Student: The target is a bacterial SET domain-containing protein-lysine N-methyltransferase: MKNKKKDKVEVKDSEHGKGLFATKALNKDSVIGRVKGKIVNDASHDPRYVIDLGNDQLLVPKAPFRFLNHSCQPNCVLFDWEDEEPDTKTGVKGLYLSALRKIKAGTELTIDYSWPAHFAIPCHCGSKKCRGYIVAEEERHLVDPG

The starting minibinder is: QRRRRPVRGGSGPTLFNSSYYLFRAHGLEDLAERALAVLDADDDDDEFDEEGDEAMLALFREFYEQRRARQ

Predicted complex (target, then binder):
């Protein structure tokens, strides 16, 4: 563990391993940070380990944002800017994390993983409207209950 | 004015701790703990952790080998 935390986030133990937490209050729609990592364009990585950026570009994320956990009722969202030009060297746009609502210091940051149904696994996010599985809302009816 | 386009997994992959959740969902606690150790070691903001990435790929290889062996 590094001896200094990021301005807005820190990695901490959670009930399900590791998680990413706010170090201070975050306003709705604030940009929390940029998700950095390695850009790859092949199937060398498990699809649940990467972020699909489009145009056959995949992002293998690095710390600290690689520790973002799933929630069926998340408080954050990944986005890119519609007006940002792709980087000329990598061919991809920057990927950013923002708050969907006000977040108190110490709160775990979460996103909706939005997995296809065939990748679904049981979800333990604890939210009131939990889908039961880590799966895109529009595909929840396709999950095969086992 | 500056518009944001949400990025969702779509039909594709998403994230991060998914190796931990995947391994735990299949009852593979040793693999899950090893995955956390790999992820926890990554603290270099200036460059990508190639050793950590290779270690994670090896864990996924073990996972798929165990599934091929049919338990």
């Amino acid at each position: 563990m590094k001896n200094k935390k990021k301005d807005k986030v820190e990695v901490k133990d959670s009930e399900h391993g590791k998680g990413l937490f706010a170090t201070k209050a975050l306003n709705k729609d604030s940009v929390i940070g940029r998700v950095k990592g390695k850009i790859v364009n092949d199937a060398s990585h498990d699809p649940r380990y990467v972020i699909d950026l489009g145009n056959d570009q995949l992002l293998v994320p690095k710390a600290p944002f690689r520790f973002l956990n799933h929630s069926c009722q998340p408080n954050c969202v990944l986005f890119d800017w519609e007006d940002e030009e792709p980087d000329t060297k990598t061919g991809v746009k920057g990927l950013y994390l923002s708050a969907l609502r006000k977040i108190k210091a110490g709160t775990e940051l979460t996103i909706d993983y939005s997995w296809p149904a065939h990748f679904a696994i049981p979800c333990h996010c604890g939210s009131k409207k939990c889908r039961g599985y880590i799966v895109a809302e529009e595909e929840r009816h396709l999950v095969d209950p086992g | 004015q500056r518009r944001r386009r949400p990025v969702r997994g779509g039909s594709g992959p998403t994230l991060f701790n998914s190796s931990y959740y995947l391994f735990r969902a299949h009852g593979l606690e040793d693999l899950a703990e090893r995955a956390l150790a790999v992820l926890d070691a990554d603290d270099d903001d200036d460059e990508f952790d190639e050793e950590g990435d290779e270690a994670m790929l090896a864990l996924f290889r073990e996972f798929y080998e165990q599934r091929r062996a049919r338990q």

Where do they meet?

Tutor: The binder's arginine-rich opening strand pairs with the target's strand from Leu78 to Asp80. The following loop and helices lie against the target's Arg66, Phe67, Trp115 and their surroundings. All structures and changes in binding here come from computer predictions, with nothing measured at the bench.

Student: The first step puts asparagine in place of the binder's Arg4 and serine in place of Ala25. What happens?

Tutor: It is predicted to be damaging. Arg4 lies along the target's Phe79 and Trp81 and hydrogen-bonds to Ser98 and the Asp29 backbone, while Ala25 only grazes the target's Pro122. Asparagine may lack arginine's reach, but the variant cannot be placed reliably. The starting design remains the current lead.

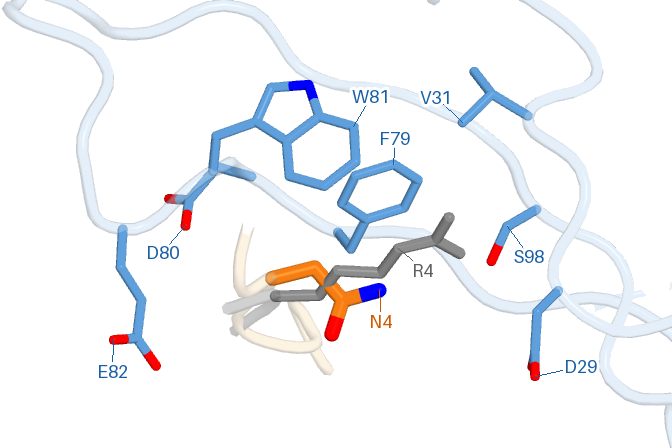
Asparagine in place of Arg4 near target Asp29, Phe79, Trp81 and Ser98, with the old side chain gray, the new one orange and target residues blue. Throughout, dashed lines are the polar contacts of just the one model drawn; some don't hold up in repeat predictions, and the text doesn't count them.

Student: What about proline in place of Asn17, glycine in place of Ser18 and methionine in place of Leu39?

Tutor: Together they are computed to be strongly favorable, and become the current lead. In the first helix, Pro17 trades hydrogen bonds to the target's Lys18 and Asn69 for close contact with Phe67 and Asn69. Gly18 gives up serine's contact with Trp115 and makes a backbone hydrogen bond to Tyr113. Met39 touches Phe67 as leucine does. The binder's Phe16 also gains a backbone bond to the target's Arg66, so the helix may seat more closely, though no single swap can take the credit.

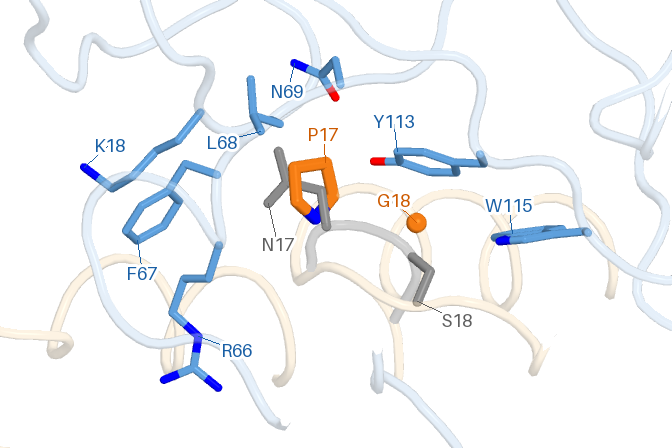
Proline in place of Asn17 and glycine in place of Ser18, with target Phe67, Asn69, Tyr113 and Trp115.

Student: Lysine in place of Val7, with threonine in place of Leu22?

Tutor: That pair is computed to be unfavorable. Lys7 keeps valine's strand contacts and adds a salt bridge to the target's Asp80. Thr22, in the first helix, touches the target's Ile121 instead of Trp115 and Phe119. Losing that hydrophobic contact may outweigh the new bridge.

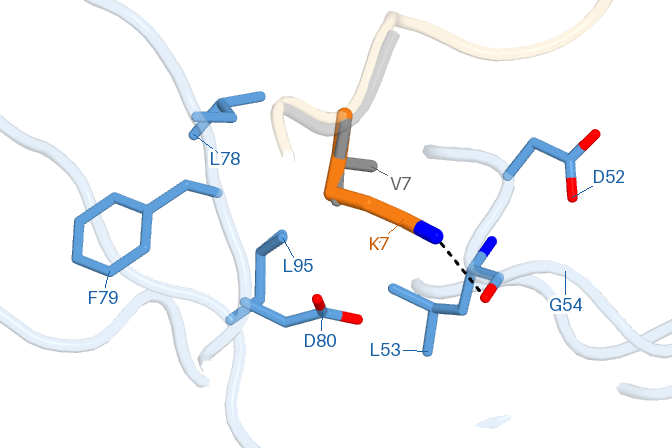
Lysine in place of Val7, with target Leu53, Leu78, Asp80 and Leu95.

Student: And glutamine in place of both Leu22 and Phe48?

Tutor: The step is predicted to be severely damaging. In the current lead, Leu22 meets the target's Trp115 and Phe119, and the loop residue Phe48 covers its Gly37, Lys38, Val60 and Lys62. Polar amides plausibly suit these spots less well, but the variant's position is too uncertain to read new contacts.

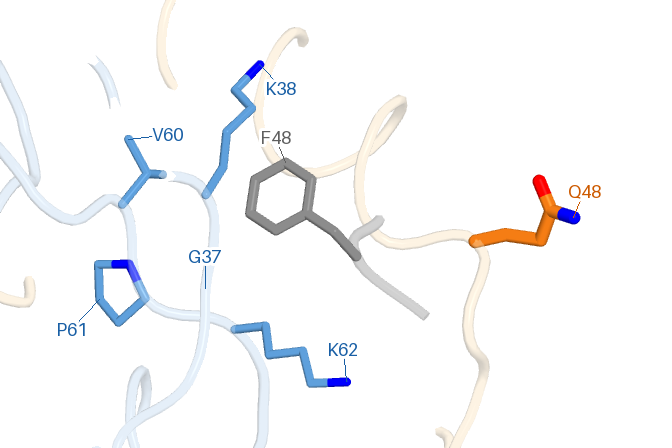
Glutamine in place of Phe48, overlaid on the earlier pose beside target Lys38, Val60 and Lys62.

Student: Next come alanine in place of Pro13, serine in place of Asp40 and isoleucine in place of Phe48.

Tutor: These are computed to be very unfavorable, with no dependable binding arrangement. They remove a loop proline resting against the target's Trp115 and Phe119, a salt bridge to its Lys18, and the aromatic ring by its Val60. Any of these losses could matter.

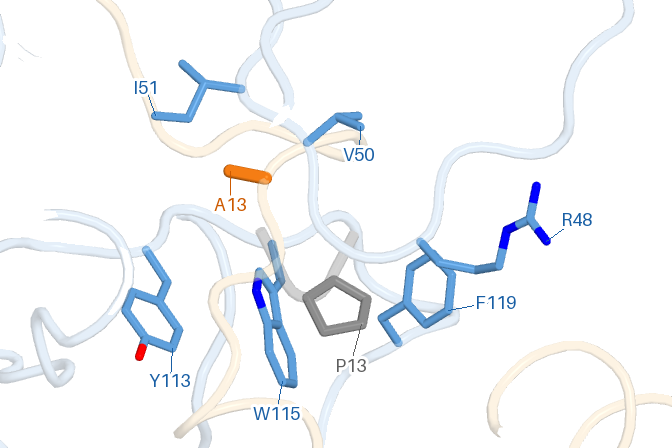
Alanine in place of Pro13, overlaid on the earlier pose beside target Arg48, Trp115 and Phe119.

Student: How about glutamine in place of Leu36 and tyrosine in place of Leu57?

Tutor: Predicted to be damaging. Position 36 only skims the target's Gly17 either way. In the third helix, Leu57 rests against the target's Arg48, which tyrosine merely brushes, perhaps because its ring fits less snugly.

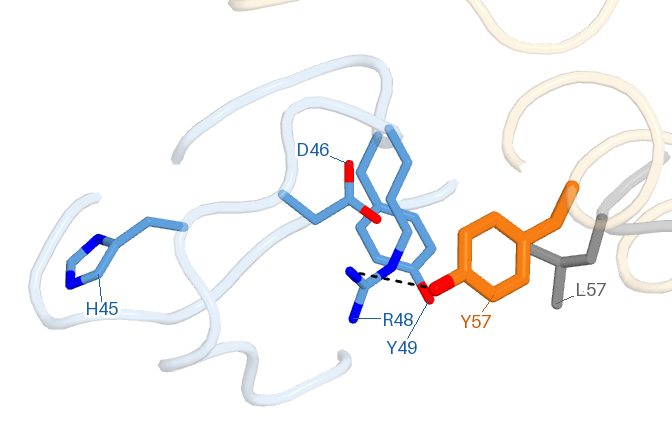
Tyrosine in place of Leu57, with target Asp46, Arg48 and Tyr49.

Student: Leucine in place of Phe16, on its own?

Tutor: This swap is predicted to be tolerated, with little change, and Phe16 stays. Leucine keeps the backbone bond to the target's Arg66 and the contacts with Arg66 and Phe67, so an aromatic ring seems unnecessary.

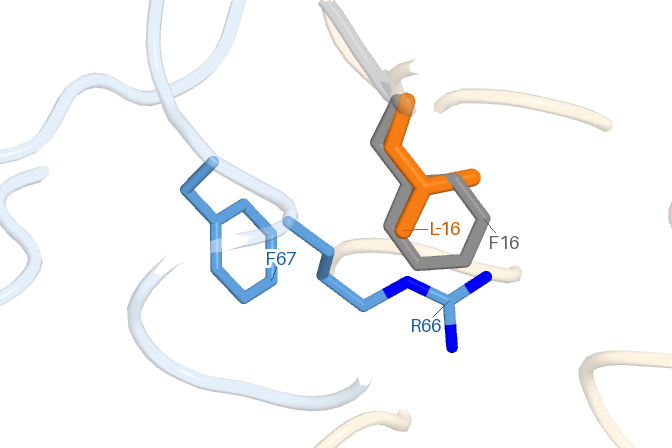
Leucine in place of Phe16, with target Arg66 and Phe67.

Student: What of proline in place of Gly9, phenylalanine in place of Leu15 and leucine in place of Tyr21?

Tutor: The trio is predicted to be advantageous and is carried forward. In the loop after the strand, Pro9 settles against the target's Leu78 and Tyr113, where glycine makes little contact. Phe15 keeps leucine's partners, including Pro61, Leu68 and Ile111, and also reaches Ile51 and Phe65. Leu21 retains the contact with the target's His16. Fuller hydrophobic filling is a plausible explanation for the combined gain.

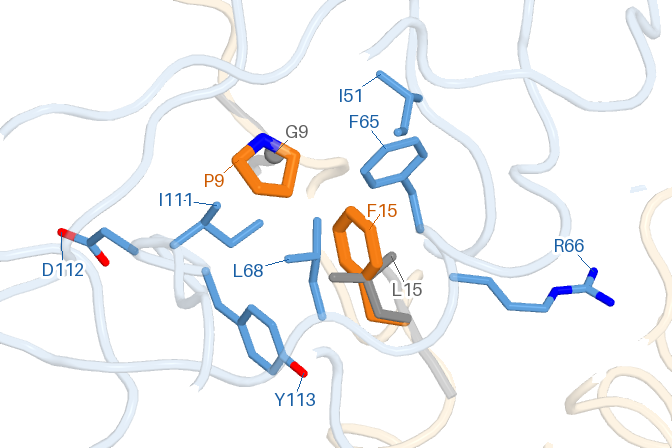
Phenylalanine in place of Leu15 and proline in place of Gly9, with target Ile51, Phe65, Leu68 and Tyr113.

Student: Asparagine in place of Leu22, with nothing else?

Tutor: That alone is computed to be strongly unfavorable. Asn22 touches the target's Ile121 instead of Trp115, and the binder's Pro13 loses contact with the target's Phe119. As with threonine and glutamine, a polar group seems ill suited beside these aromatic rings.

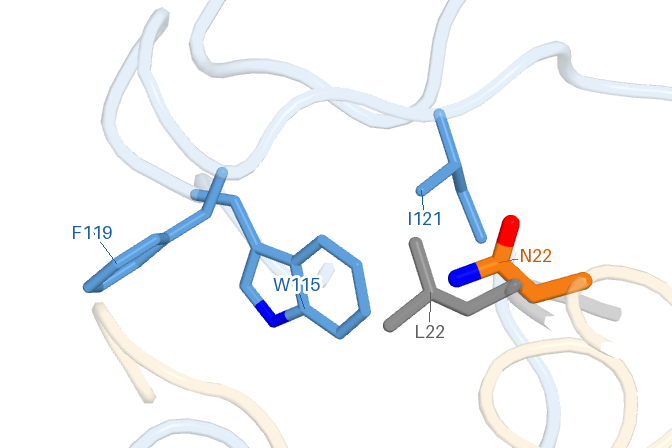
Asparagine in place of Leu22, with target Trp115, Phe119 and Ile121.

Student: Then glycine in place of Thr14, proline in place of Phe16 and serine in place of Asp42?

Tutor: They are predicted to be tolerated, leaving the current lead unchanged. Gly14 gives up threonine's close fit against the target's Tyr49, Val50, Ile51 and Pro61. Pro16 still touches the target's Arg66 but loses the backbone bond, and Ser42 loses a salt bridge to that arginine. The contacts don't explain why this costs so little.

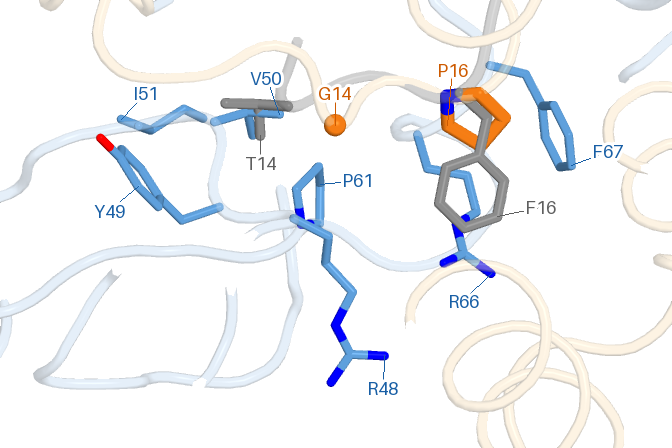
Glycine in place of Thr14 and proline in place of Phe16, with target Val50, Pro61 and Arg66.

Student: Glutamine in place of Gly12, tryptophan in place of Asp42 and tyrosine in place of Asp43?

Tutor: The computed result is roughly neutral, and none is kept. Gln12 trades a backbone bond to the target's Trp115 for contact with Pro47, and Trp42 drops the Arg66 salt bridge. Tyr43 reaches the target's Val11, Lys18 and Phe67, so gains and losses may cancel.

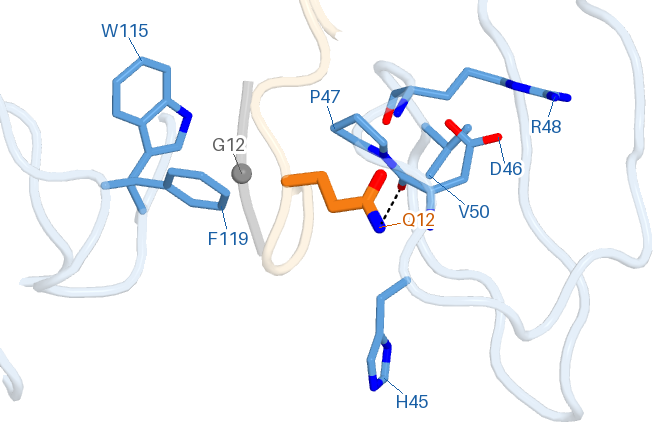
Glutamine in place of Gly12, with target Pro47 and Trp115.

Student: Methionine in place of His26 and glutamate in place of Phe48?

Tutor: A heavily damaging pair, by prediction. His26 just grazes the target's Ile121, and Met26 makes no lasting contact. Neither residue at position 48 holds a consistent contact in this comparison. The binder's Thr14 loses the target's Tyr49 and Val50, but the contacts leave so large a drop unexplained.

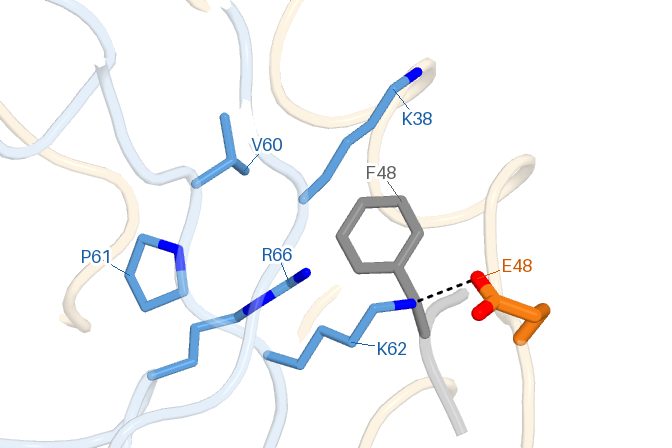
Glutamate in place of Phe48, with target Lys38, Val60 and Lys62.

Student: Suppose we have asparagine in place of Arg4, threonine in place of Pro13 and glutamine in place of Phe16.

Tutor: That is computed to be highly unfavorable. Asn4 still touches the target's Phe79 and Trp81 but loses the hydrogen bonds to Asp29 and Ser98. Thr13 leaves Trp115 and Phe119, making a backbone bond to Arg48, and Gln16 loses Phe67. Several footholds weaken together, so the blame cannot be divided.

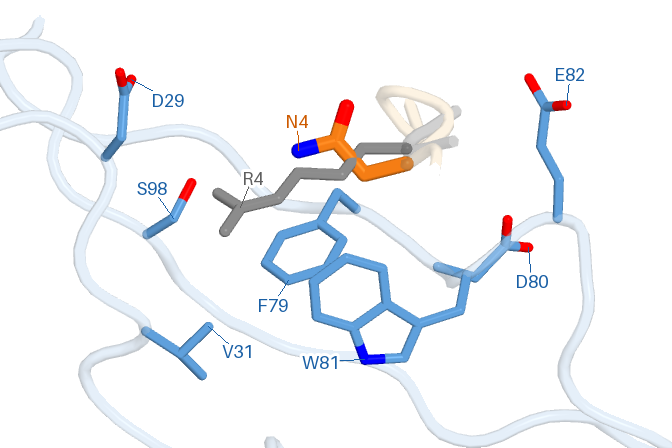
Asparagine in place of Arg4, with target Asp29, Phe79, Trp81 and Ser98.

Student: Methionine in place of Phe63?

Tutor: It is predicted to be advantageous and joins the current lead. Neither side chain in this third-helix position has a persistent target contact. Elsewhere, the binder's Arg8 gains a hydrogen bond to the target's Ser114 backbone, and Phe48 regains the target's Gly37. The effect may be indirect, through how the helices settle.

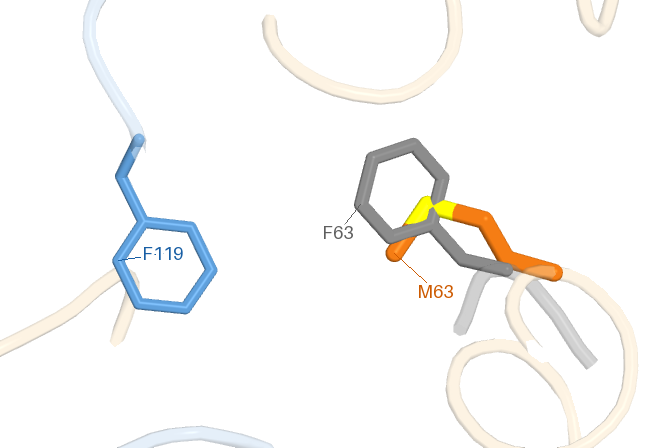
Methionine in place of Phe63, with target Phe119.

Student: Histidine in place of Arg4, arginine in place of Gly12 and glutamine in place of Asp53?

Tutor: The prediction is sharply damaging. His4, like asparagine, keeps the aromatic contacts without the hydrogen bonds. Arg12 loses the backbone bond to the target's Trp115. Gln53 touches the target's Val60 but gives up salt bridges to its Arg48 and Arg66, a positive patch that probably suits an acid better.

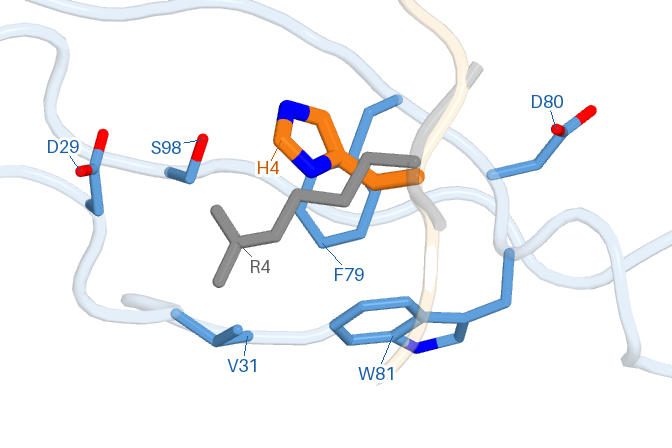
Histidine in place of Arg4, with target Asp29, Phe79, Trp81 and Ser98.

Student: Alanine in place of both Asp43 and Asp45?

Tutor: This is computed to be favorable, and both swaps are kept. Asp43, in the second helix, has no stable partner, whereas Ala43 nestles against the target's Val11, Lys18 and Phe67. Position 45 skims the target's Ala63 either way. Tyrosine at 43 reaches the same patch in a neutral step, so this contact may be only part of the explanation.

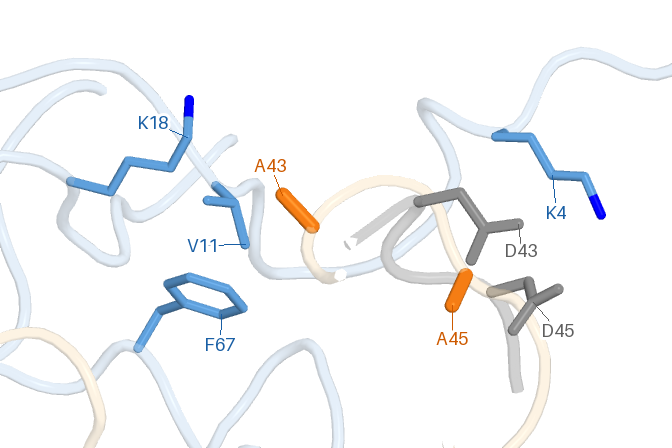
Alanine in place of Asp43 and Asp45, with target Val11, Lys18 and Phe67.

Student: Leucine in place of Pro13, alanine in place of Thr14 and tyrosine in place of Asp44?

Tutor: These are predicted to be very damaging. Leu13 keeps the target's Phe119 and gains Tyr49 but loses Trp115 and Arg48. Ala14 loses Val50 and Pro61, while Tyr44 adds a hydrogen bond to the target's Lys18. Since glycine at 14 is tolerated in an earlier combination, suspicion falls more on position 13, without proof.

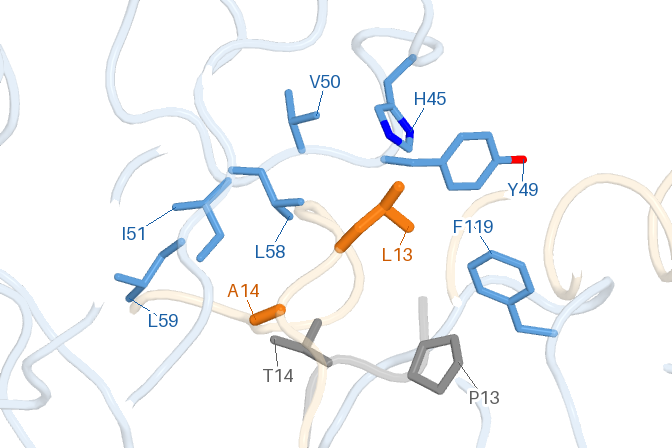
Alanine in place of Thr14 and leucine in place of Pro13, with target Tyr49, Val50 and Phe119.

Student: Which design comes out best?

Tutor: The one carrying Pro9, Phe15, Pro17, Gly18, Leu21, Met39, Ala43, Ala45 and Met63. It has a confidently modelled interface and is predicted to be far better than the start: QRRRRPVRPGSGPTFFPGSYLLFRAHGLEDLAERALAVMDADADADEFDEEGDEAMLALFREMYEQRRARQ

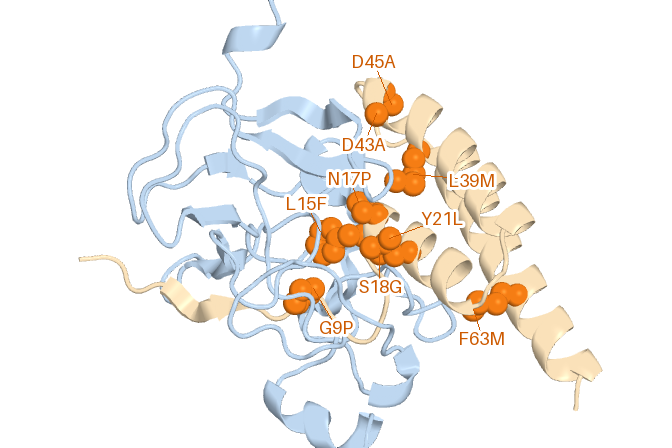
The final complex, with the target pale blue, the binder pale orange and side chains that differ from the start as orange spheres.

Student: So what does this target want from a binder?

Tutor: The predictions favor a paired strand with Arg4 reaching the target's Asp29 and Ser98, then a loop with Pro9 against Tyr113, Pro13 against Trp115 and Phe119, and Phe15 filling the hydrophobic pocket by Phe65 and Leu68. They favor Pro17 and Gly18 early in the first helix, nonpolar residues at 39 and 43 by the target's Phe67, methionine at 63, and acids at 40 and 53 facing the target's Lys18 and Arg66. The binder's positions 16 and 42 look more forgiving.

The clearest thing to avoid is a polar replacement for Leu22, even though that leucine shows no firm target contact in the final model. Replacing Arg4, Pro13 or Phe48 also goes with a predicted loss every time, but always alongside other swaps, so their individual importance remains an inference.